The target is the small subunit of bacterial assimilatory nitrite reductase [NAD(P)H].

Target sequence: MEALENAVSDLNVTPVWKRLCLMEEIPRLGSRVVKSSAGDLAVFRTADDEVFAVHDKCPHKGGPLSQGIVHGRSVTCPLHSWKIDLTTGQAQAPDVGCTKPFRVKVEDGLVWLALG

Starting minibinder: GQIKISFFELEEFDKKMYEKFSKILKELGYELYGEELNKDGTLKFYYIDKKTGEQASVTIDPYTYFKYKDLQ

The two are predicted to dock like this:
């Protein structure tokens, strides 16, 4: 379940939104690492200027997803080439595992992150 | 705690990661066209989307990979 499922979760909980940065400060097809109380997060910007946030940790062996290759709405982990769906945090078949997704939004060119 | 990485270890890591990223990028329709060793010891790989011509890069930190010695 994609960005729509995340939007439903936002409607059920009123998170504390924290301002991160301008979207232009995240390289297209790249990411930024954000240190947080929930651990290190990778905040990705896709080729289509969508923004996604997940724990910066591949579900396989903990490789840094922020150092992976973004393609479409997925990132390929550099350690063992697992593909992680950025909308859900789930590894794509045949691999099994999940990294926690976090809610993000872009408003007026600013990226906001919810940790709660 | 930083791990000290020798020049020879960094060179071997660079060759290994260049091959790995080139393979991943090619499978995704990209092409690796350059690399740069940054002053902080990180490696930057430059690639292009063959369909759109969009240029991008990814930066990797050898410290991360020396912590994860088994890359496969």
């Amino acid at each position: 379940m994609e960005a729509l499922e995340n939007a439903v979760s936002d409607l059920n909980v009123t998170p504390v939104w924290k301002r991160l940065c301008l979207m232009e400060e995240i390289p297209r097809l790249g990411s930024r690492v954000v240190k947080s109380s929930a651990g290190d997060l990778a905040v990705f910007r896709t080729a289509d200027d969508e923004v996604f946030a997940v724990h910066d940790k591949c579900p396989h062996k903990g490789g840094p997803l922020s150092q992976g290759i973004v393609h479409g709405r997925s990132v390929t982990c550099p350690l063992h080439s697992w593909k992680i769906d950025l909308t859900t945090g789930q590894a794509q078949a045949p691999d099994v595992g999940c990294t926690k997704p976090f809610r993000v939004k872009v408003e007026d060119g600013l990226v906001w992150l919810a940790l709660g | 705690g930083q791990i000290k990485i020798s020049f020879f270890e960094l060179e071997e890591f660079d060759k290994k990661m260049y091959e790995k990223f080139s393979k991943i990028l090619k499978e995704l329709g990209y092409e690796l066209y350059g690399e740069e060793l940054n002053k902080d010891g990180t490696l930057k790989f430059y690639y292009i989307d063959k369909k759109t011509g969009e240029q991008a890069s990814v930066t990797i930190d050898p410290y991360t990979y020396f912590k994860y010695k088994d890359l496969q």

All structures and binding outcomes here come from computation, and none has been measured.

## Positions 21, 54, 57 and 71

Does F21V+E54Y+S57W+L71M improve recognition of the target? No, predicted recognition is far worse than for the starting design, our current lead.

In the lead, binder F21 rests against target I69 and P78, E54 forms a salt bridge with target R28, L71 touches target L79, and S57 grazes target L29. The mutant has no reliable docked structure. A smaller side chain at 21 and a lost charge pair are plausible costs, but neither is tested alone.

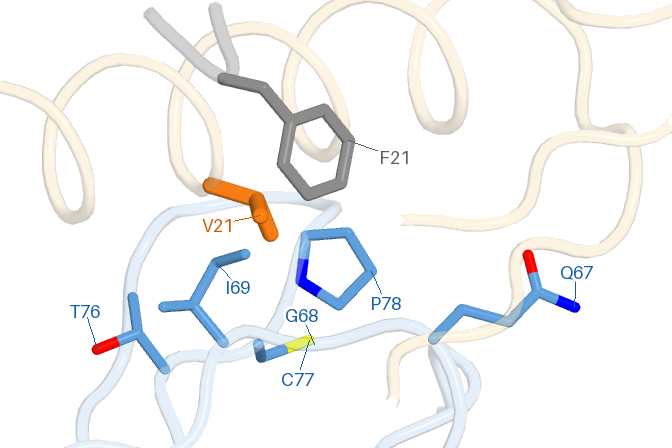
F21V overlaid on the lead's pose near target I69 and P78, with the old side chain gray, the new one orange and target residues blue. In every panel, a dashed line is a polar contact in that particular model; the description keeps to bonds found in a majority of the models.

## Positions 56, 58 and 64

Does A56V+V58F+T64N bring about stronger binding than the current lead? No, predicted binding weakens sharply.

On the binder's third strand, A56 meets target L29 and V58 meets target Q67 and I69. T64, in the second helix, lies against target P64. Both strand mutations add bulk and may crowd a close fit, though the mutant's placement is too uncertain to tell.

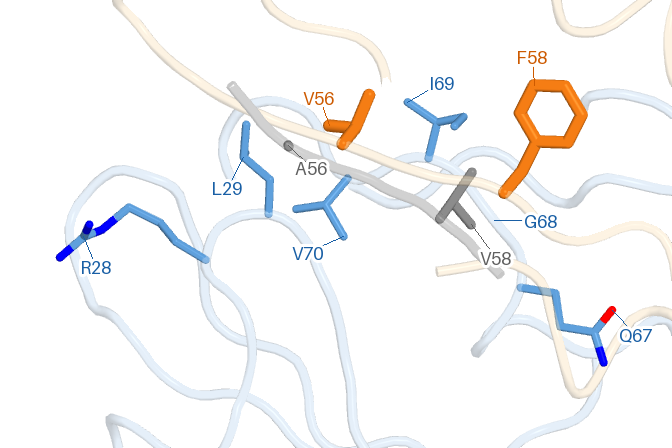
A56V+V58F overlaid on the lead's pose, with target L29, Q67 and I69.

## Position 28

Is L28D a help, a hindrance or neither? A major hindrance, the model says.

L28, in the binder's first helix, covers target I69 and H71 and hydrogen-bonds to H71 through its backbone. With aspartate there, no convincing complex emerges. The likely reason is that a short, charged side chain is costly to bury and cannot replace leucine's hydrophobic contact.

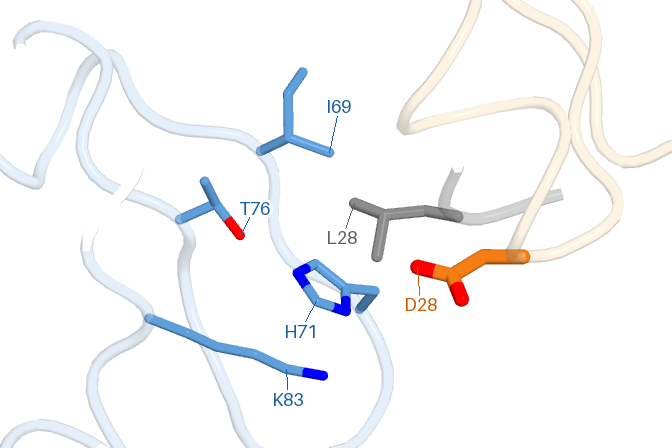
L28D beside target I69 and H71.

## Positions 20, 25 and 28

Is K20L+L25F+L28R a neutral change? No, it is predicted to be very detrimental.

All three sit in the binder's first helix. Leucine cannot make K20's side-chain hydrogen bond to the backbone of target L79, phenylalanine enlarges L25 where it touches target I69, and arginine again puts a charge at 28. The mutant's docking is unresolved, and any of these could contribute.

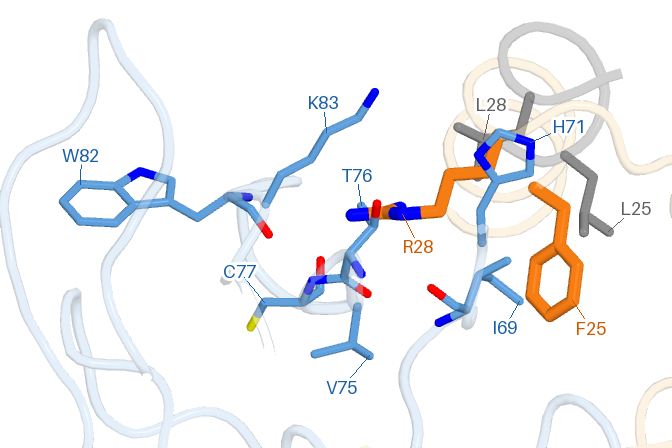
L28R+L25F overlaid on the lead's pose near target I69 and H71.

## Positions 21, 54, 60 and 72

Should we prioritize F21I+E54K+I60L+Q72S? No, expected binding falls steeply.

The binder gives up its aromatic ring against target I69 and P78, and lysine puts a positive charge where E54 paired with target R28. I60L reshapes a contact with target Q67, while Q72 only brushes target L79. The first two look most suspect, but there is no trustworthy pose to check them against.

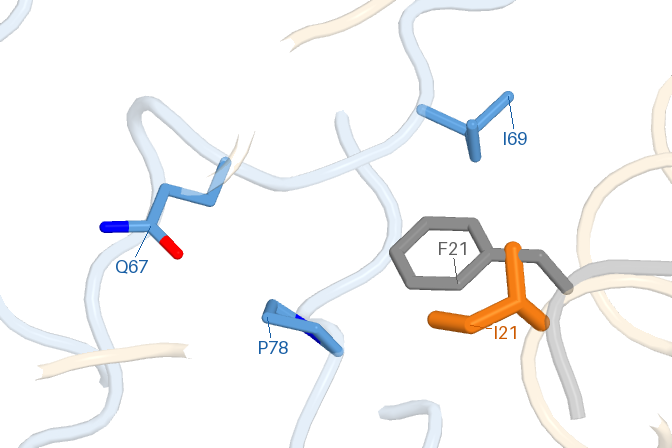
F21I overlaid on the lead's pose, with target Q67, I69 and P78.

## Positions 25, 28, 61 and 70

Would L25I+L28Q+D61L+D70N disrupt binding? Yes, modelled binding is weaker.

Binder I25 still touches target I69, and L61 keeps the backbone hydrogen bond to target Q67 while also leaning on that residue. Position 70 has no lasting contact either way. Q28, however, keeps only its packing with target H71, losing I69 and the backbone bond. Binder Y65 also lets go of target Q67 and L79. This fits a preference for leucine at 28, without isolating it.

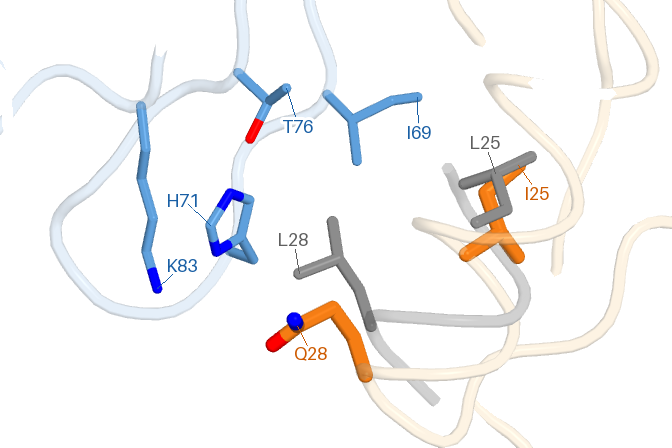
L28Q+L25I next to target I69 and H71.

## Positions 47, 54 and 71

Does Y47W+E54D+L71E improve recognition? No, predicted recognition drops a long way.

Tryptophan lacks the hydroxyl with which Y47, on the binder's second strand, can bond to the backbone of target L29. Aspartate shortens the reach toward target R28, and glutamate puts a charge beside the greasy target L79. The model finds no dependable arrangement, so these explanations remain guesses.

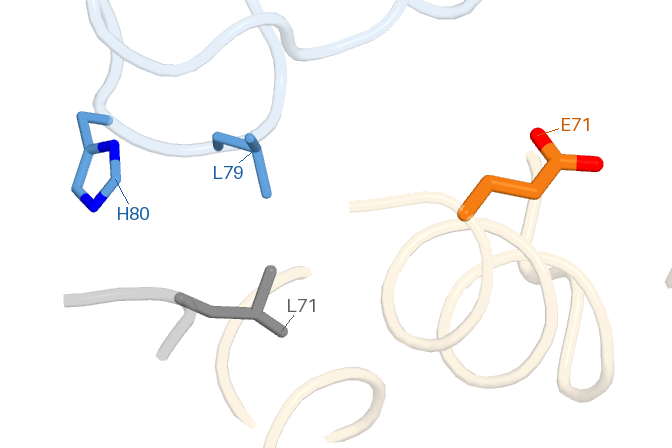
L71E overlaid on the lead's pose near target L79 and H80.

## Positions 28, 30 and 56

Does L28Y+Y30V+A56M bind more strongly than the current lead? No, computed binding is much weaker.

Y30, on the binder's first strand, spans target L29, I69 and H71 and hydrogen-bonds to the backbone of V70. Valine is probably too small to cover that patch, while the larger residues at 28 and 56 may not fit. The mutant has no well-defined binding position.

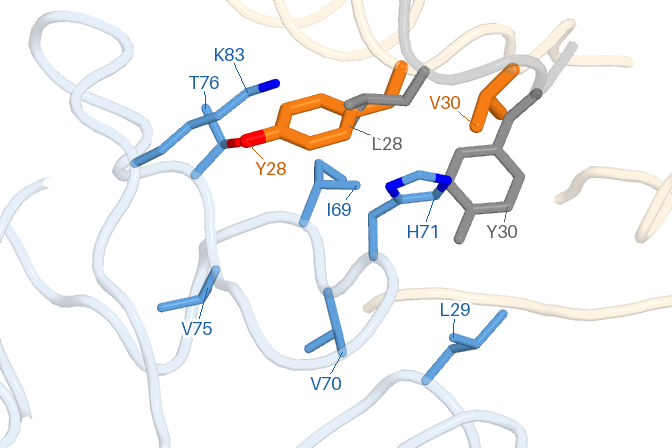
L28Y+Y30V overlaid on the lead's pose, with target L29, I69, V70 and H71.

## Positions 47, 54 and 71 again

What is the verdict on Y47R+E54K+L71S? It is a large predicted hindrance.

Binder R47 bonds to the backbone of target V70 instead of L29. K54 loses target R28, as expected for like charges, and S71 loses target L79. The damage spreads, with binder L28 and V58 leaving target I69 and Y30 leaving target L29. A new hydrogen bond apparently cannot make up for the lost salt bridge and hydrophobic contacts.

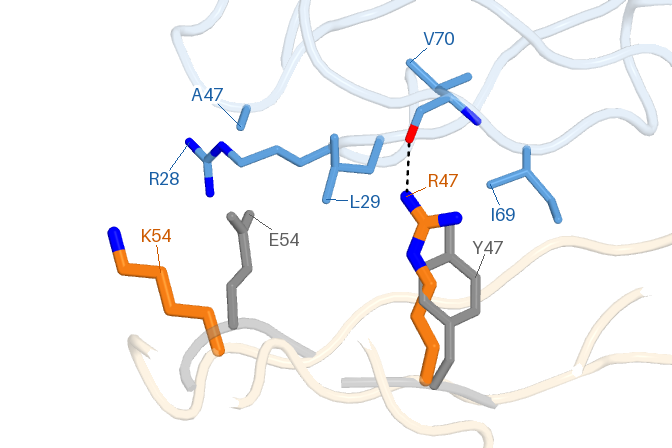
Y47R+E54K with target R28, L29 and V70.

## Position 60

Is I60Q neutral for binding? No, it is predicted to be beneficial, and this mutant becomes the current lead.

I60, on the binder's third strand, simply rests against target Q67. Glutamine hydrogen-bonds to that residue's backbone, which suggests that this loop offers a polar partner isoleucine cannot use. Elsewhere, binder E54 gains contact with target L29 and the L71 backbone bonds to target H80, while Y65 loses its bond to target Q67 and its packing against L79.

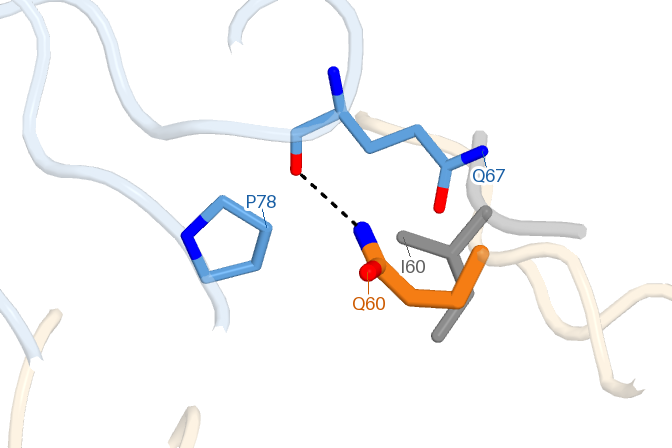
I60Q beside target Q67 and P78.

## Positions 20, 25 and 54

Should we prioritize K20T+L25T+E54I? Yes, expected binding rises, and all three mutations join the current lead.

Binder T20 trades lysine's hydrogen bonds to the backbone of target P78 and L79 for a nonpolar contact with P78. T25 now only skims target I69. I54 gives up the salt bridge but stays against target R28 and L29 and also reaches A47. Binder Y68 settles onto target K61 and G63. The credit cannot be divided, but the salt bridge is evidently dispensable in this combination.

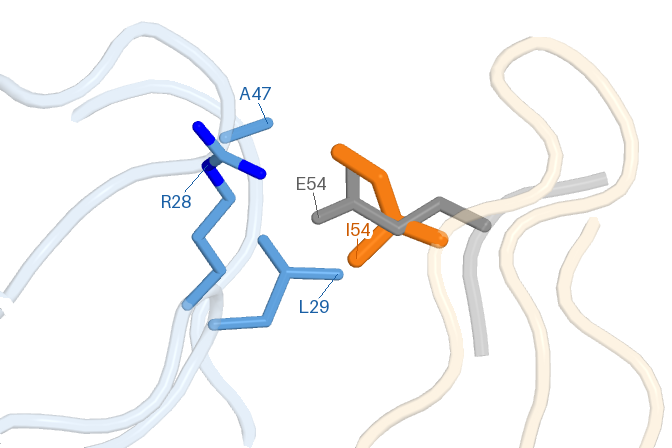
E54I among target R28, L29 and A47.

## Position 54

Would I54A disrupt binding? Yes, predicted binding suffers.

Alanine loses target R28 and A47 and hardly reaches L29. Since nothing else is mutated, this shows that the binder's isoleucine contributes in the model, probably by covering these residues, including the nonpolar stem of the arginine.

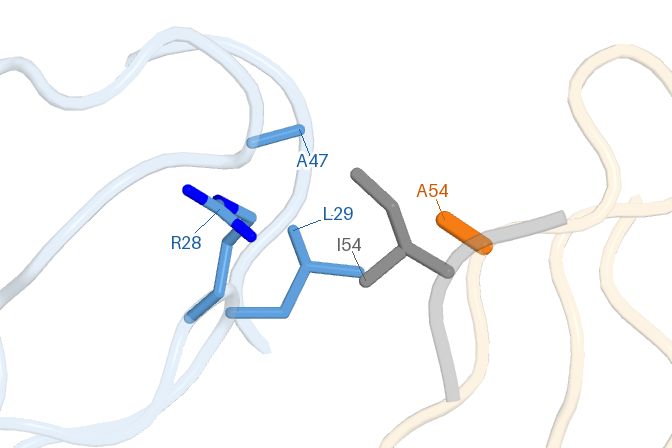
I54A with target R28, L29 and A47.

## Positions 28, 30, 49 and 61

Does L28A+Y30H+D49L+D61F improve recognition? No, modelled recognition worsens greatly.

Alanine shrinks binder L28 beside target H71, and histidine offers a smaller, more polar ring than Y30 against target I69 and H71. The mutant also replaces D49, at the fringe of target L29, and D61, whose backbone bonds to target Q67. No credible pose remains. Thinner hydrophobic cover is one possible cause.

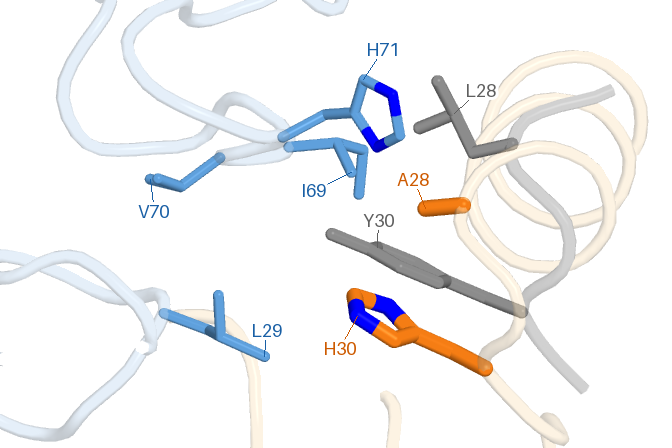
Y30H+L28A near target L29, I69, V70 and H71.

## Position 24

Does I24L bring about stronger binding than the current lead? No, predicted binding is about the same, so the lead keeps I24.

In the binder's first helix, leucine preserves isoleucine's contacts with target I69 and T76 and adds P78. The site seems to accept either shape, and an extra contact need not mean a better design.

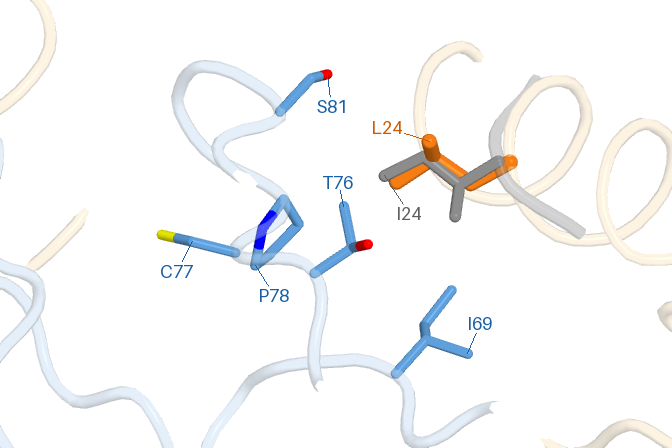
I24L against target I69, T76 and P78.

## Positions 56, 61, 65 and 68

Does A56K+D61S+Y65W+Y68N help or hinder? It hinders badly in the prediction.

Y68, in the binder's second helix, lies along target K61, G62, G63 and L79, a surface that asparagine would struggle to cover. A56K puts a long, charged side chain beside target L29. D61S alters the loop bonded to target Q67, and Y65W enlarges a residue only just touching target L79. The complex cannot be placed with confidence, and no single cause can be picked out.

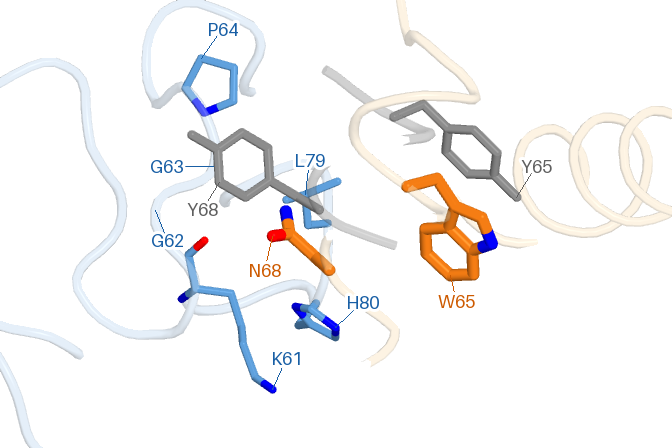
Y68N+Y65W overlaid on the lead's pose, with target K61, G62, G63 and L79.

## Position 49

Is D49N a neutral change? No, it is computed to be strongly detrimental.

D49, on the binder's second strand, makes only glancing contact with target L29, and asparagine makes no steady contact. Yet the interface shifts. Binder Y30 loses target I69 and its bond to V70, and T20 loses target P78. Meanwhile binder M17, F21 and I24 pick up target P78, G68 and H71, respectively. The local contact does not explain so large an effect; perhaps the aspartate's charge helps hold the binder's shape or orientation.

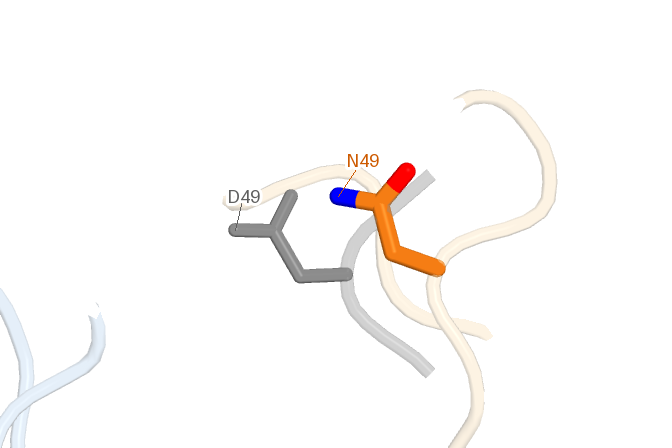
D49N with the old binder overlaid on the new pose, and no target residue close enough to draw.

## Positions 14, 24, 30 and 41

Should we prioritize D14R+I24L+Y30F+G41N? Yes, predicted binding improves, and this mutant becomes the current lead.

Binder F30 loses tyrosine's hydrogen bond to target V70 but keeps target I69 and H71 and regains L29. L24 again adds target P78. Binder D61 now bonds to target Q67 through its side chain instead of its backbone, and Y68 gains a bond to the backbone of target G62.

I24L alone made little difference, so a purely hydrophobic ring at 30 is a tempting explanation. Still, positions 14 and 41, which have no steady target contact before or after, could act indirectly.

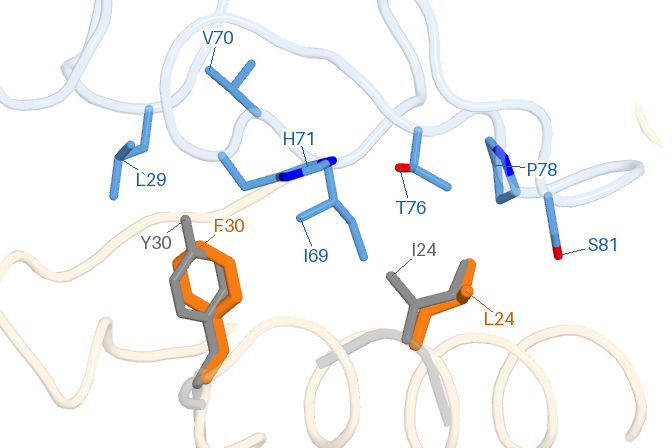
I24L+Y30F with target L29, I69, H71, T76 and P78.

## What this target wants

The best design carries D14R+K20T+I24L+L25T+Y30F+G41N+E54I+I60Q. It has a confidently modelled interface and is predicted to bind far better than the starting design.

Final sequence: GQIKISFFELEEFRKKMYETFSKLTKELGFELYGEELNKDNTLKFYYIDKKTGIQASVTQDPYTYFKYKDLQ

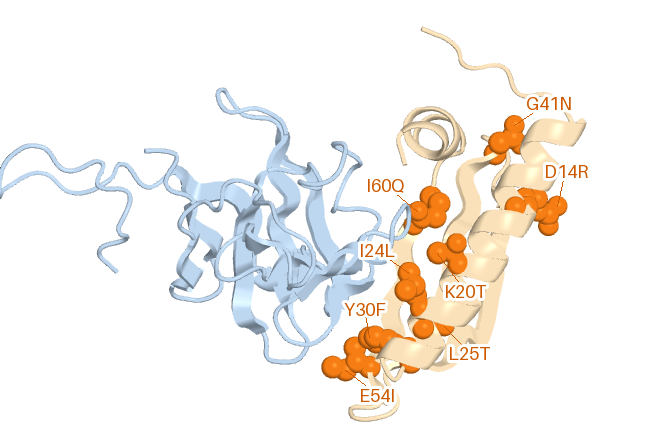
The final complex, with the target pale blue, the binder pale orange and side chains that differ from the start as orange spheres.

The predictions favor hydrophobic cover over target I69 and nearby L29, H71, T76 and P78. The binder supplies it with F21, leucine or isoleucine at 24, L28 and an aromatic ring at 30, supported by T20 and Y47. At binder position 54, isoleucine does better than alanine against target R28, L29 and A47.

Around target Q67, the predictions favor hydrogen bonding from binder Q60, with D61 also bonding and V58 and T64 alongside. Binder Y68 covers the target's K61 to P64 loop and L79, with L71 and Q72 at that loop's edge.

The clearest mutations to avoid are L28D, I54A and D49N, each unfavorable on its own. Smaller residues at binder 21, 30 or 68, larger ones at 56 or 58, and lysine at 54 also appear in poorly predicted designs, but always with other mutations, so those warnings are less certain.